Q: The target is a YybH family protein from Actinomycetes, and the binder is a 67-residue minibinder.
Target sequence: MEPMERVQYFFDAVNRKDADAALSCYEATAVLDLGPDGGTATGTDEVRDALAAFLTMEMELAGERELRSADGQLALTSLEWKASGADGEGNPITLTGKSTEVLRRQADGDWLMVLDSPWWIG
Starting binder sequence: SLKKSLEVIARLGRSMLVQLAKQQNIKLSEEELDRLVDIIKKAKSIEDVTKRWGMAITELNKIKKKQ

The two are predicted to dock like this:
């Protein structure tokens, strides 16, 4: 699975509420950015906990871009995401953002996320 | 532990609330933001987080209406 395909698979897993499939897109030691002043989630257990918030919403993606290192071992992906959900009274809400991911090529040629920031870094 | 898991979830939830408020032109004080995050932290289980997230957003909308 190519780097952007892996990222699209992750969001598809979120949309079908498949926590295990979503988590499988990360290396065991991956770091997830929890946003400004939120610090990071590191490793499988913390990343799983953080993903619980995303699994409450429906995700749409646009503007996908991919850049690869010269040695072919790392990929940088970016995209715009739109999360749709509802408040406690059932009123629709939307949240938008820009994400950046770093993926690492695995021994079998697959790609897993090692860094994930759902927020615009900067 | 549940408390440890909720701390991670609440840190992400805080960022989601800040982003949502910014996108909806809602001015939040730090005190108001802390109250919204506390709603999430009081979840009784990981499963309860979805309900708590919805409750926090409802309170955010009430803050908007009060100007």
């Amino acid at each position: 699975m190519e780097p952007m395909e892996r990222v699209q698979y992750f969001f598809d897993a979120v949309n079908r509420k498949d926590a295990d499939a979503a988590l499988s897109c990360y290396e065991a030691t991956a770091v997830l950015d929890l946003g400004p002043d939120g610090g990071t989630a590191t490793g499988t257990d913390e990343v799983r906990d953080a993903l619980a918030a995303f699994l409450t919403m429906e995700m749409e993606l646009a503007g996908e871009r991919e850049l690869r290192s010269a040695d072919g071992q790392l990929a940088l992906t970016s995209l715009e995401w739109k999360a749709s959900g509802a408040d406690g009274e059932g009123n629709p809400i939307t949240l938008t953002g820009k994400s950046t991911e770093v993926l690492r090529r695995q021994a079998d040629g697959d790609w897993l996320m090692v860094l994930d920031s759902p927020w615009w870094i900067g | 532990s549940l408390k440890k898991s909720l701390e991670v979830i609440a840190r992400l939830g805080r960022s989601m609330l800040v982003q949502l408020a910014k996108q909806q032109n809602i001015k939040l004080s730090e005190e108001e933001l802390d109250r919204l995050v506390d709603i999430i932290k009081k979840a009784k289980s990981i499963e309860d987080v979805t309900k708590r997230w919805g409750m926090a957003i409802t309170e955010l909308n009430k803050i908007k209406k009060k100007q």
How are the effects of the edits known?

A: Structures and rankings alike are computed, not measured: each effect is the difference between interface scores taken from a structure prediction model.

Q: The first variant makes two edits in the binder's first helix, Ser5Asn and Val8Leu. What do the old residues do?

A: Ser5 hydrogen-bonds to the target's Asp49 and rests against it. Val8, one helical turn further on, sits against the target's Glu46, Asp49 and Ala50. With both edits in place, the variant ranks lower, so the starting design stays as the reference. Asn5 still touches Asp49 but loses the hydrogen bond, and Leu8 keeps only Glu46. The binder's Lys4 gains a salt bridge with Glu46, which evidently doesn't compensate. The lost contacts probably matter, but the two edits can't be separated here.

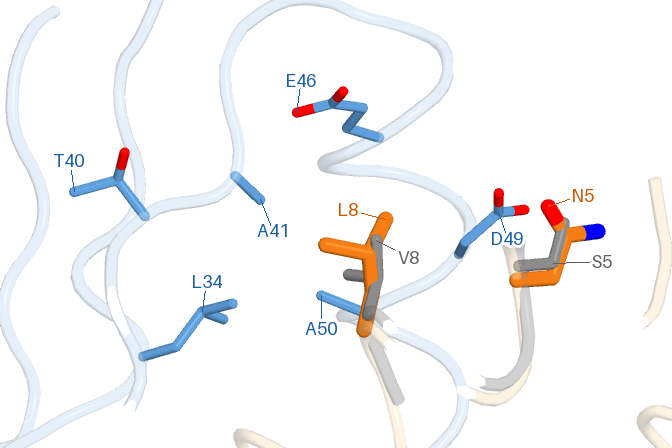
Val8Leu and Ser5Asn, with the old side chains in gray, the new ones in orange and the target's residues in blue, among them Glu46, Asp49 and Ala50. These views use one predicted model apiece and draw its polar contacts as dashes; the text counts only contacts that most of the models share.

Q: Back on the starting design, the next variant pairs Val8Ile with Ser15Thr. What is at stake at position 15?

A: Ser15 is also in helix 1. Its side chain hydrogen-bonds to the backbone of the target's Leu34 and touches Trp119, while Val8 has the contacts already described. This variant ranks higher and becomes the new reference, carrying both edits. Ile8 keeps all of valine's contacts and adds Leu34. Thr15 keeps the hydrogen bond and Trp119, and adds Gly35. Each new side chain is slightly larger and less polar or equally nonpolar, so a closer fit is a fair inference, though the gain belongs to the pair.

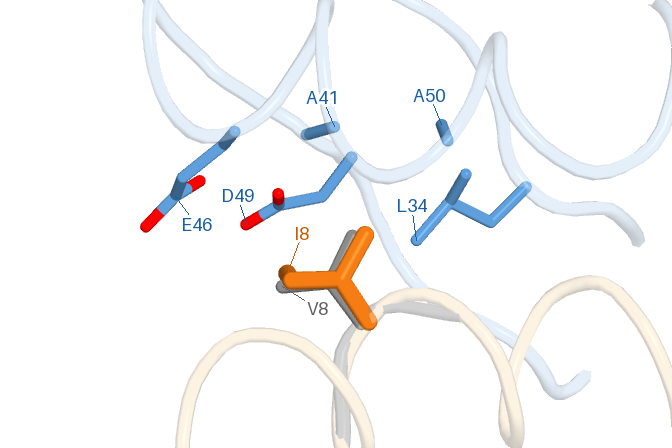
Val8Ile beside the target's Leu34, Glu46, Asp49 and Ala50.

Q: Now a single edit, Leu12Met, in the middle of helix 1. What does Leu12 touch?

A: It lies in a largely nonpolar patch of the target: Leu34, Ala50, Phe54 and Trp119. The edit ranks higher, and Met12 joins the reference. Methionine keeps all four contacts and reaches Leu32 as well. Nearby, Ile9 picks up Ala52 and Met16 picks up Phe54, while Ser5 no longer rests against Asp49 and Met16 lets go of Met57. The likely reason is that a long, nonpolar side chain suits this greasy patch.

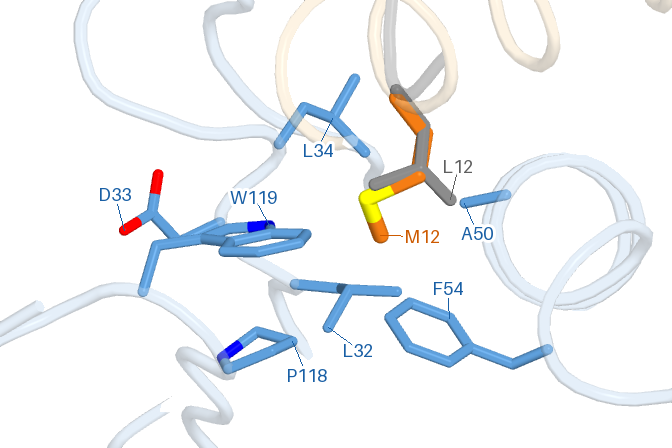
Leu12Met among the target's Leu32, Leu34, Ala50, Phe54 and Trp119.

Q: The next variant moves to helix 3, with Gly54Ala and Ile57Leu together. What do those residues contribute?

A: Gly54 contributes through its backbone, which hydrogen-bonds with the backbone of the target's Gly88. Ile57 sits against Asp87 and Ile93. The pair ranks higher, so both edits are carried forward. The contacts of the two positions are unchanged: Ala54 keeps the backbone bond, and Leu57 still meets Asp87 and Ile93. Elsewhere, Leu20 gains Ile93 and Thr58 gains Asp87, while Gln19 loses Leu95 and its hydrogen bond to the backbone of Thr96. Alanine generally favors a helix more than glycine does, which may help, but nothing here divides the credit.

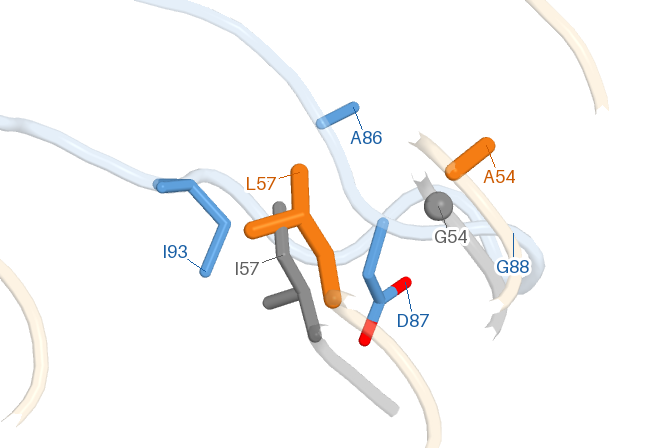
Ile57Leu and Gly54Ala near the target's Asp87, Gly88 and Ile93.

Q: What about Gln19Glu, given that Gln19 in the reference now touches only the target's Trp119?

A: That edit swaps a neutral side chain for a negatively charged one of nearly the same size. It ranks level with the reference, which stays as it is. Glu19 still rests against Trp119, and its similar size probably explains why so little changes.

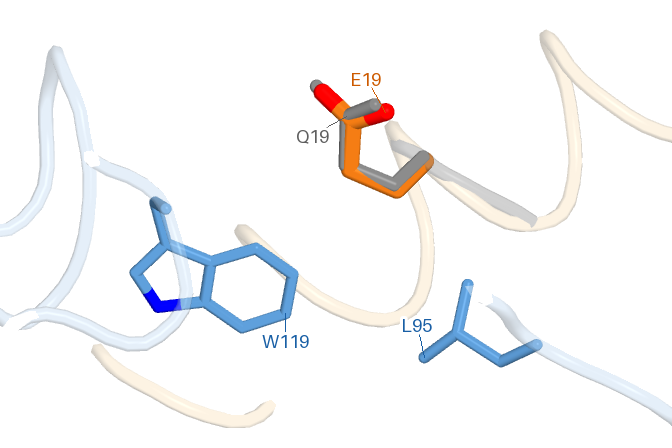
Gln19Glu beside the target's Leu95 and Trp119.

Q: Position 8 comes up again with Ile8Tyr. Would an aromatic ring work where isoleucine meets Glu46, Asp49 and Ala50?

A: The prediction sees no real difference, and Ile8 stays in the reference. Tyr8 gives up Asp49 and Ala50, but touches Ala41 and Glu46 and hydrogen-bonds to Glu46. Ser5 also comes back into contact with Asp49. Tyrosine's polar hydroxyl group may offset the nonpolar contact that is lost.

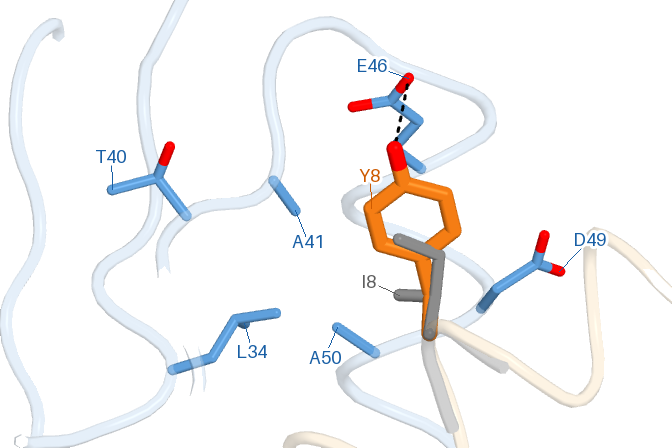
Ile8Tyr near the target's Ala41, Glu46, Asp49 and Ala50.

Q: Next come two helix 3 edits together, Ile46Thr and Thr58Ser. Do both residues touch the target?

A: Only Thr58 does so steadily: it rests against Asp87 and Glu89, and its side chain hydrogen-bonds to the backbone of Gly88. Ile46 has no lasting contact. The variant ranks about the same, so neither edit is kept. Thr46 makes no steady contact either. Ser58 keeps Asp87 and the bond to Gly88, and exchanges its packing on Glu89 for a hydrogen bond. The salt bridge between the binder's Arg14 and the target's Asp37 disappears. Serine retains threonine's hydroxyl group, which probably accounts for the similar behavior at position 58.

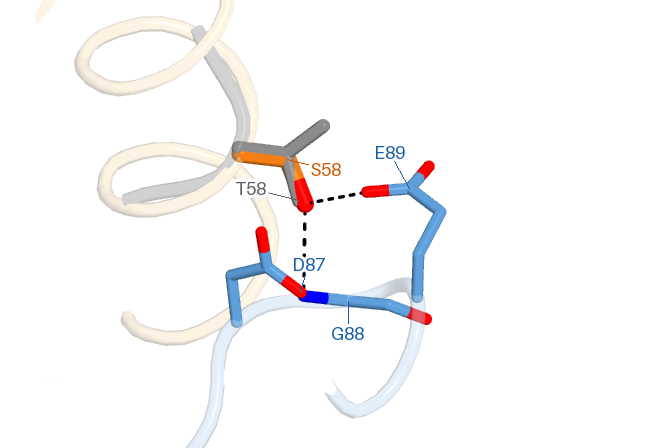
Thr58Ser with the target's Asp87, Gly88 and Glu89.

Q: That salt bridge is tested directly by Arg14Tyr. What happens when the positive charge in helix 1 is removed?

A: Arg14's one listed contact is the salt bridge to Asp37, in a target loop. Even so, the edit ranks level, and Arg14 remains in the reference. Tyr14 makes only slight contact with Asp37. The salt bridge therefore seems to carry little predicted weight, perhaps because it stands apart from the nonpolar core of the interface.

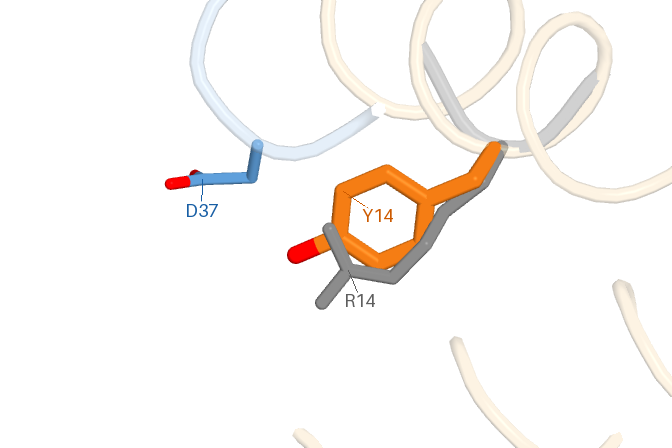
Arg14Tyr and the target's Asp37.

Q: Gln24Met, near the end of helix 1, replaces a polar side chain with a nonpolar one. Does Gln24 have much to lose?

A: Very little, since it only grazes the target's Thr94. The variant again ranks about the same, and Gln24 stays. Met24 does settle against Ile93, a sensible nonpolar pairing, yet this added contact brings no predicted gain. The contacts don't say why.

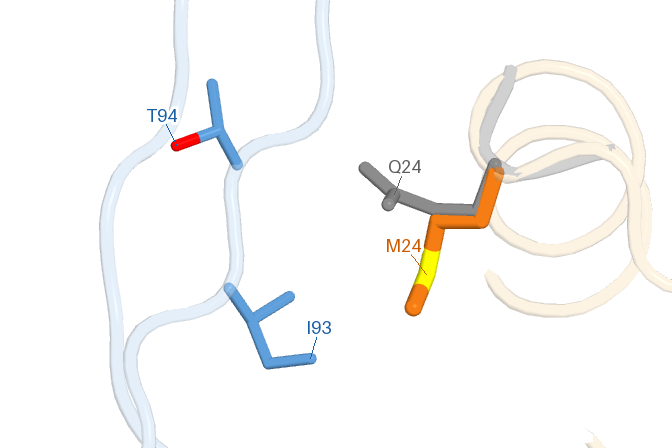
Gln24Met near the target's Ile93 and Thr94.

Q: In helix 3, Ala54Arg puts a long, charged side chain where alanine's listed contact is the backbone bond with Gly88. Can the interface take it?

A: It can, according to the prediction: the edit ranks level with the reference, which keeps Ala54. Arg54 retains the backbone bond and lies against Asp87, while Arg14 loses its salt bridge with Asp37. Because the bond to Gly88 doesn't come from the side chain, it can survive a large change there.

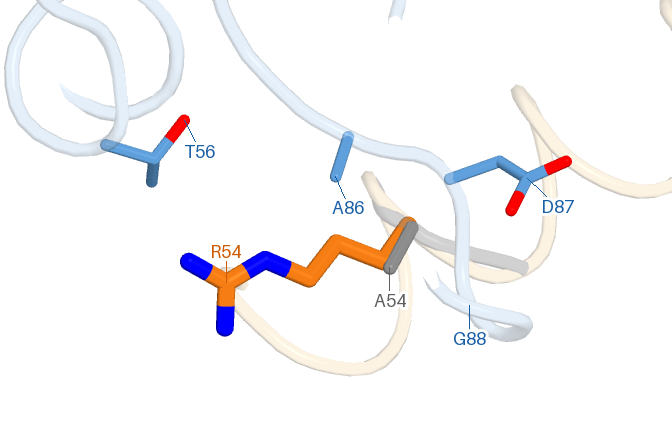
Ala54Arg near the target's Asp87 and Gly88.

Q: Ile9Ala goes the other way and cuts a side chain down. What does Ile9 hold?

A: It rests against Asp49 and Ala52, on a helix of the target. Trimming it leaves the ranking about where it was, and Ile9 stays in the reference. Ala9 only brushes Asp49 and Ala50. However, the binder's Ser5 and Ile46 now touch Asp49, and Val49 touches Ala52. Those neighbors may make up for the smaller side chain.

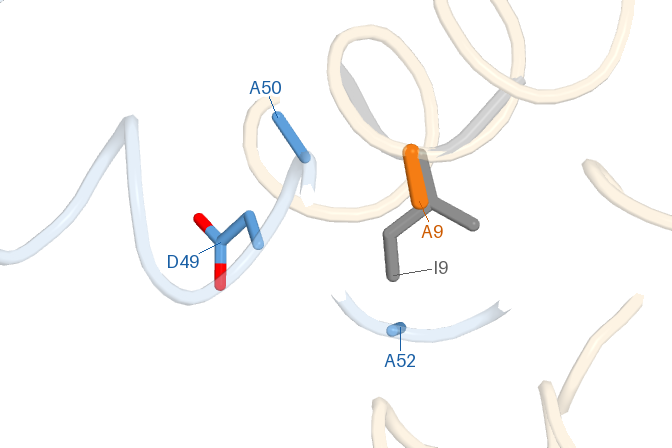
Ile9Ala beside the target's Asp49, Ala50 and Ala52.

Q: Now two edits at opposite ends of helix 1, Ser5Tyr and Gln23His. What do they replace?

A: Ser5 hydrogen-bonds to Asp49. Gln23 is busier: it hydrogen-bonds to both the side chain and the backbone of Thr96, and rests against that residue too. This variant ranks far lower, and the reference is unchanged. Tyr5 touches Asp49 and Ala52 without the hydrogen bond, and His23 meets Thr94 instead of Thr96. Lys4 gains a salt bridge with Glu46, but Ile9 loses Asp49, Met12 loses Leu32 and Arg14 loses Asp37. The loss of hydrogen bonds at both ends is a plausible cause, though the drop can't be assigned to either edit.

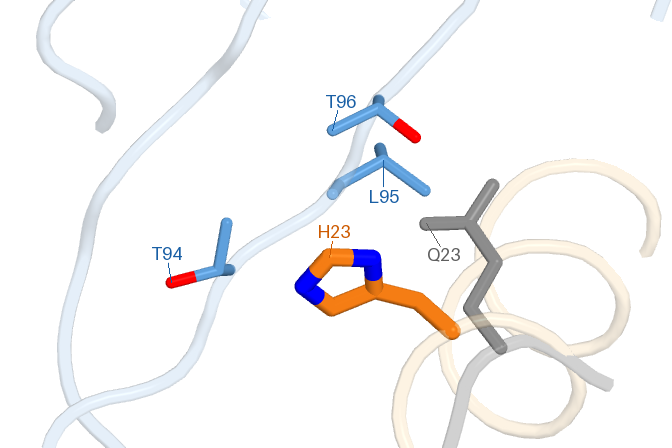
Gln23His near the target's Thr94, Leu95 and Thr96.

Q: Arg11Lys keeps the positive charge but changes the group that carries it. What does Arg11 do?

A: It lies against Leu34 and Gly38, and its side chain hydrogen-bonds to the backbone of Gly38 and Thr40. Lysine ranks about the same, so Arg11 stays. Lys11 keeps the Leu34 and Gly38 contacts but loses both hydrogen bonds. The retained charge and length may be enough here.

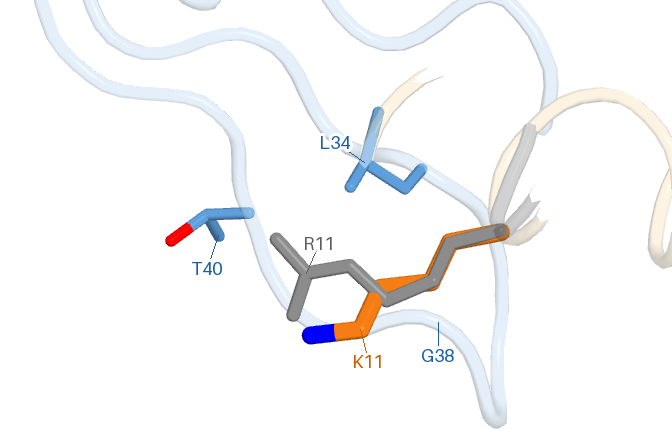
Arg11Lys near the target's Leu34, Gly38 and Thr40.

Q: Leu20Val is a small trim in helix 1. Leucine touches Ile93 and Leu95, so does valine fall short?

A: Not by the ranking, which is level; Leu20 is retained. Val20 reaches only Leu95, and Gln23 no longer rests against Thr96. Valine is smaller but still nonpolar, which probably limits the cost.

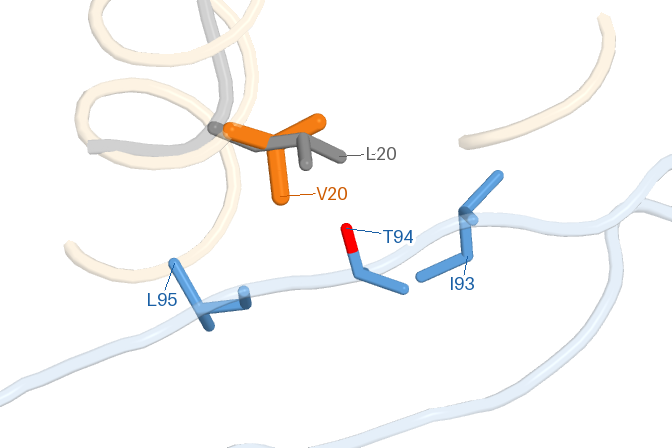
Leu20Val beside the target's Ile93 and Leu95.

Q: Leu57Tyr revisits helix 3, where leucine sits against Asp87 and Ile93. How does a ring compare?

A: It ranks lower, and Leu57 stays. Tyr57 touches the same two residues, so the contacts don't explain the drop. Arg14's salt bridge is lost too, but removing that arginine outright leaves the ranking level. Tyrosine's bulk and polarity may simply suit this spot less well.

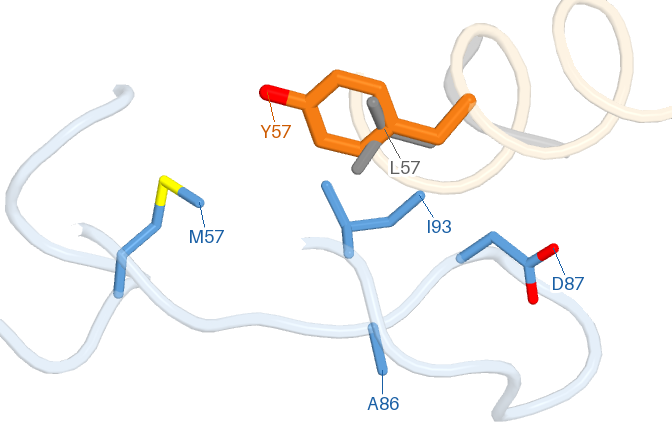
Leu57Tyr near the target's Asp87 and Ile93.

Q: Finally, Met12Leu puts leucine back at position 12 in the present reference. Is methionine still preferred there?

A: Met12 touches Leu32, Leu34, Ala50, Phe54 and Trp119. Going back to leucine ranks lower, so methionine stays. Leu12 gains Ala53 but loses Leu32; Ile9 also loses Ala52, and Arg11 its hydrogen bond to Thr40. This agrees with the earlier edit in the other direction, and methionine's greater length remains the likely reason.

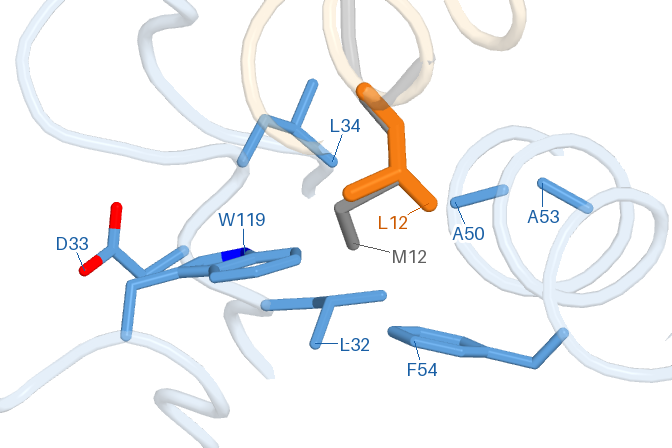
Met12Leu among the target's Leu32, Leu34, Ala50, Ala53, Phe54 and Trp119.

Q: Which design is best overall, then?

A: It is the reference carrying Val8Ile, Leu12Met, Ser15Thr, Gly54Ala and Ile57Leu, and it ranks far higher than the starting design.
Final binder sequence: SLKKSLEIIARMGRTMLVQLAKQQNIKLSEEELDRLVDIIKKAKSIEDVTKRWAMALTELNKIKKKQ

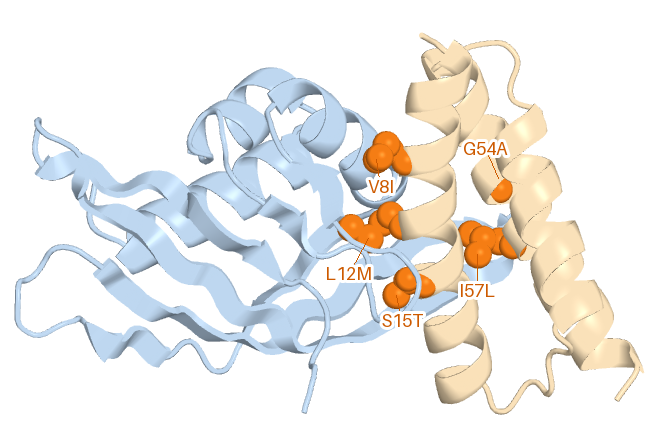
The whole final complex, with the target in pale blue, the binder in pale orange and the side chains that differ from the start as orange spheres.

Q: What does this target want from a binder?

A: The predictions favor a nonpolar core in helix 1, flanked by hydrogen bonds. Position 12 is the clearest case: a long, nonpolar methionine beats leucine in both directions against the patch from Leu32 to Trp119. Position 57 favors leucine over tyrosine, while leucine's edge over isoleucine is seen only alongside Gly54Ala.

Isoleucine at 8 and threonine at 15 are favored as a pair. Tyrosine also holds level at 8, whereas leucine there is seen only in a lower-ranking pair. At position 54, the backbone bond to Gly88 survives glycine, alanine and arginine alike.

Ser5 and Gln23, with their hydrogen bonds to Asp49 and Thr96, are best left alone, with some doubt because they change only in pairs. Positions 9, 11, 14, 19, 20 and 24 each tolerate the one substitution tried, so they offer room for change but no predicted gain so far.

What to avoid is a shorter side chain at 12, a tyrosine at 57, and giving up the hydrogen bonds at both ends of helix 1 at once. Nor should an added salt bridge be counted on: Lys4 gains one with Glu46 in two variants, and both rank lower.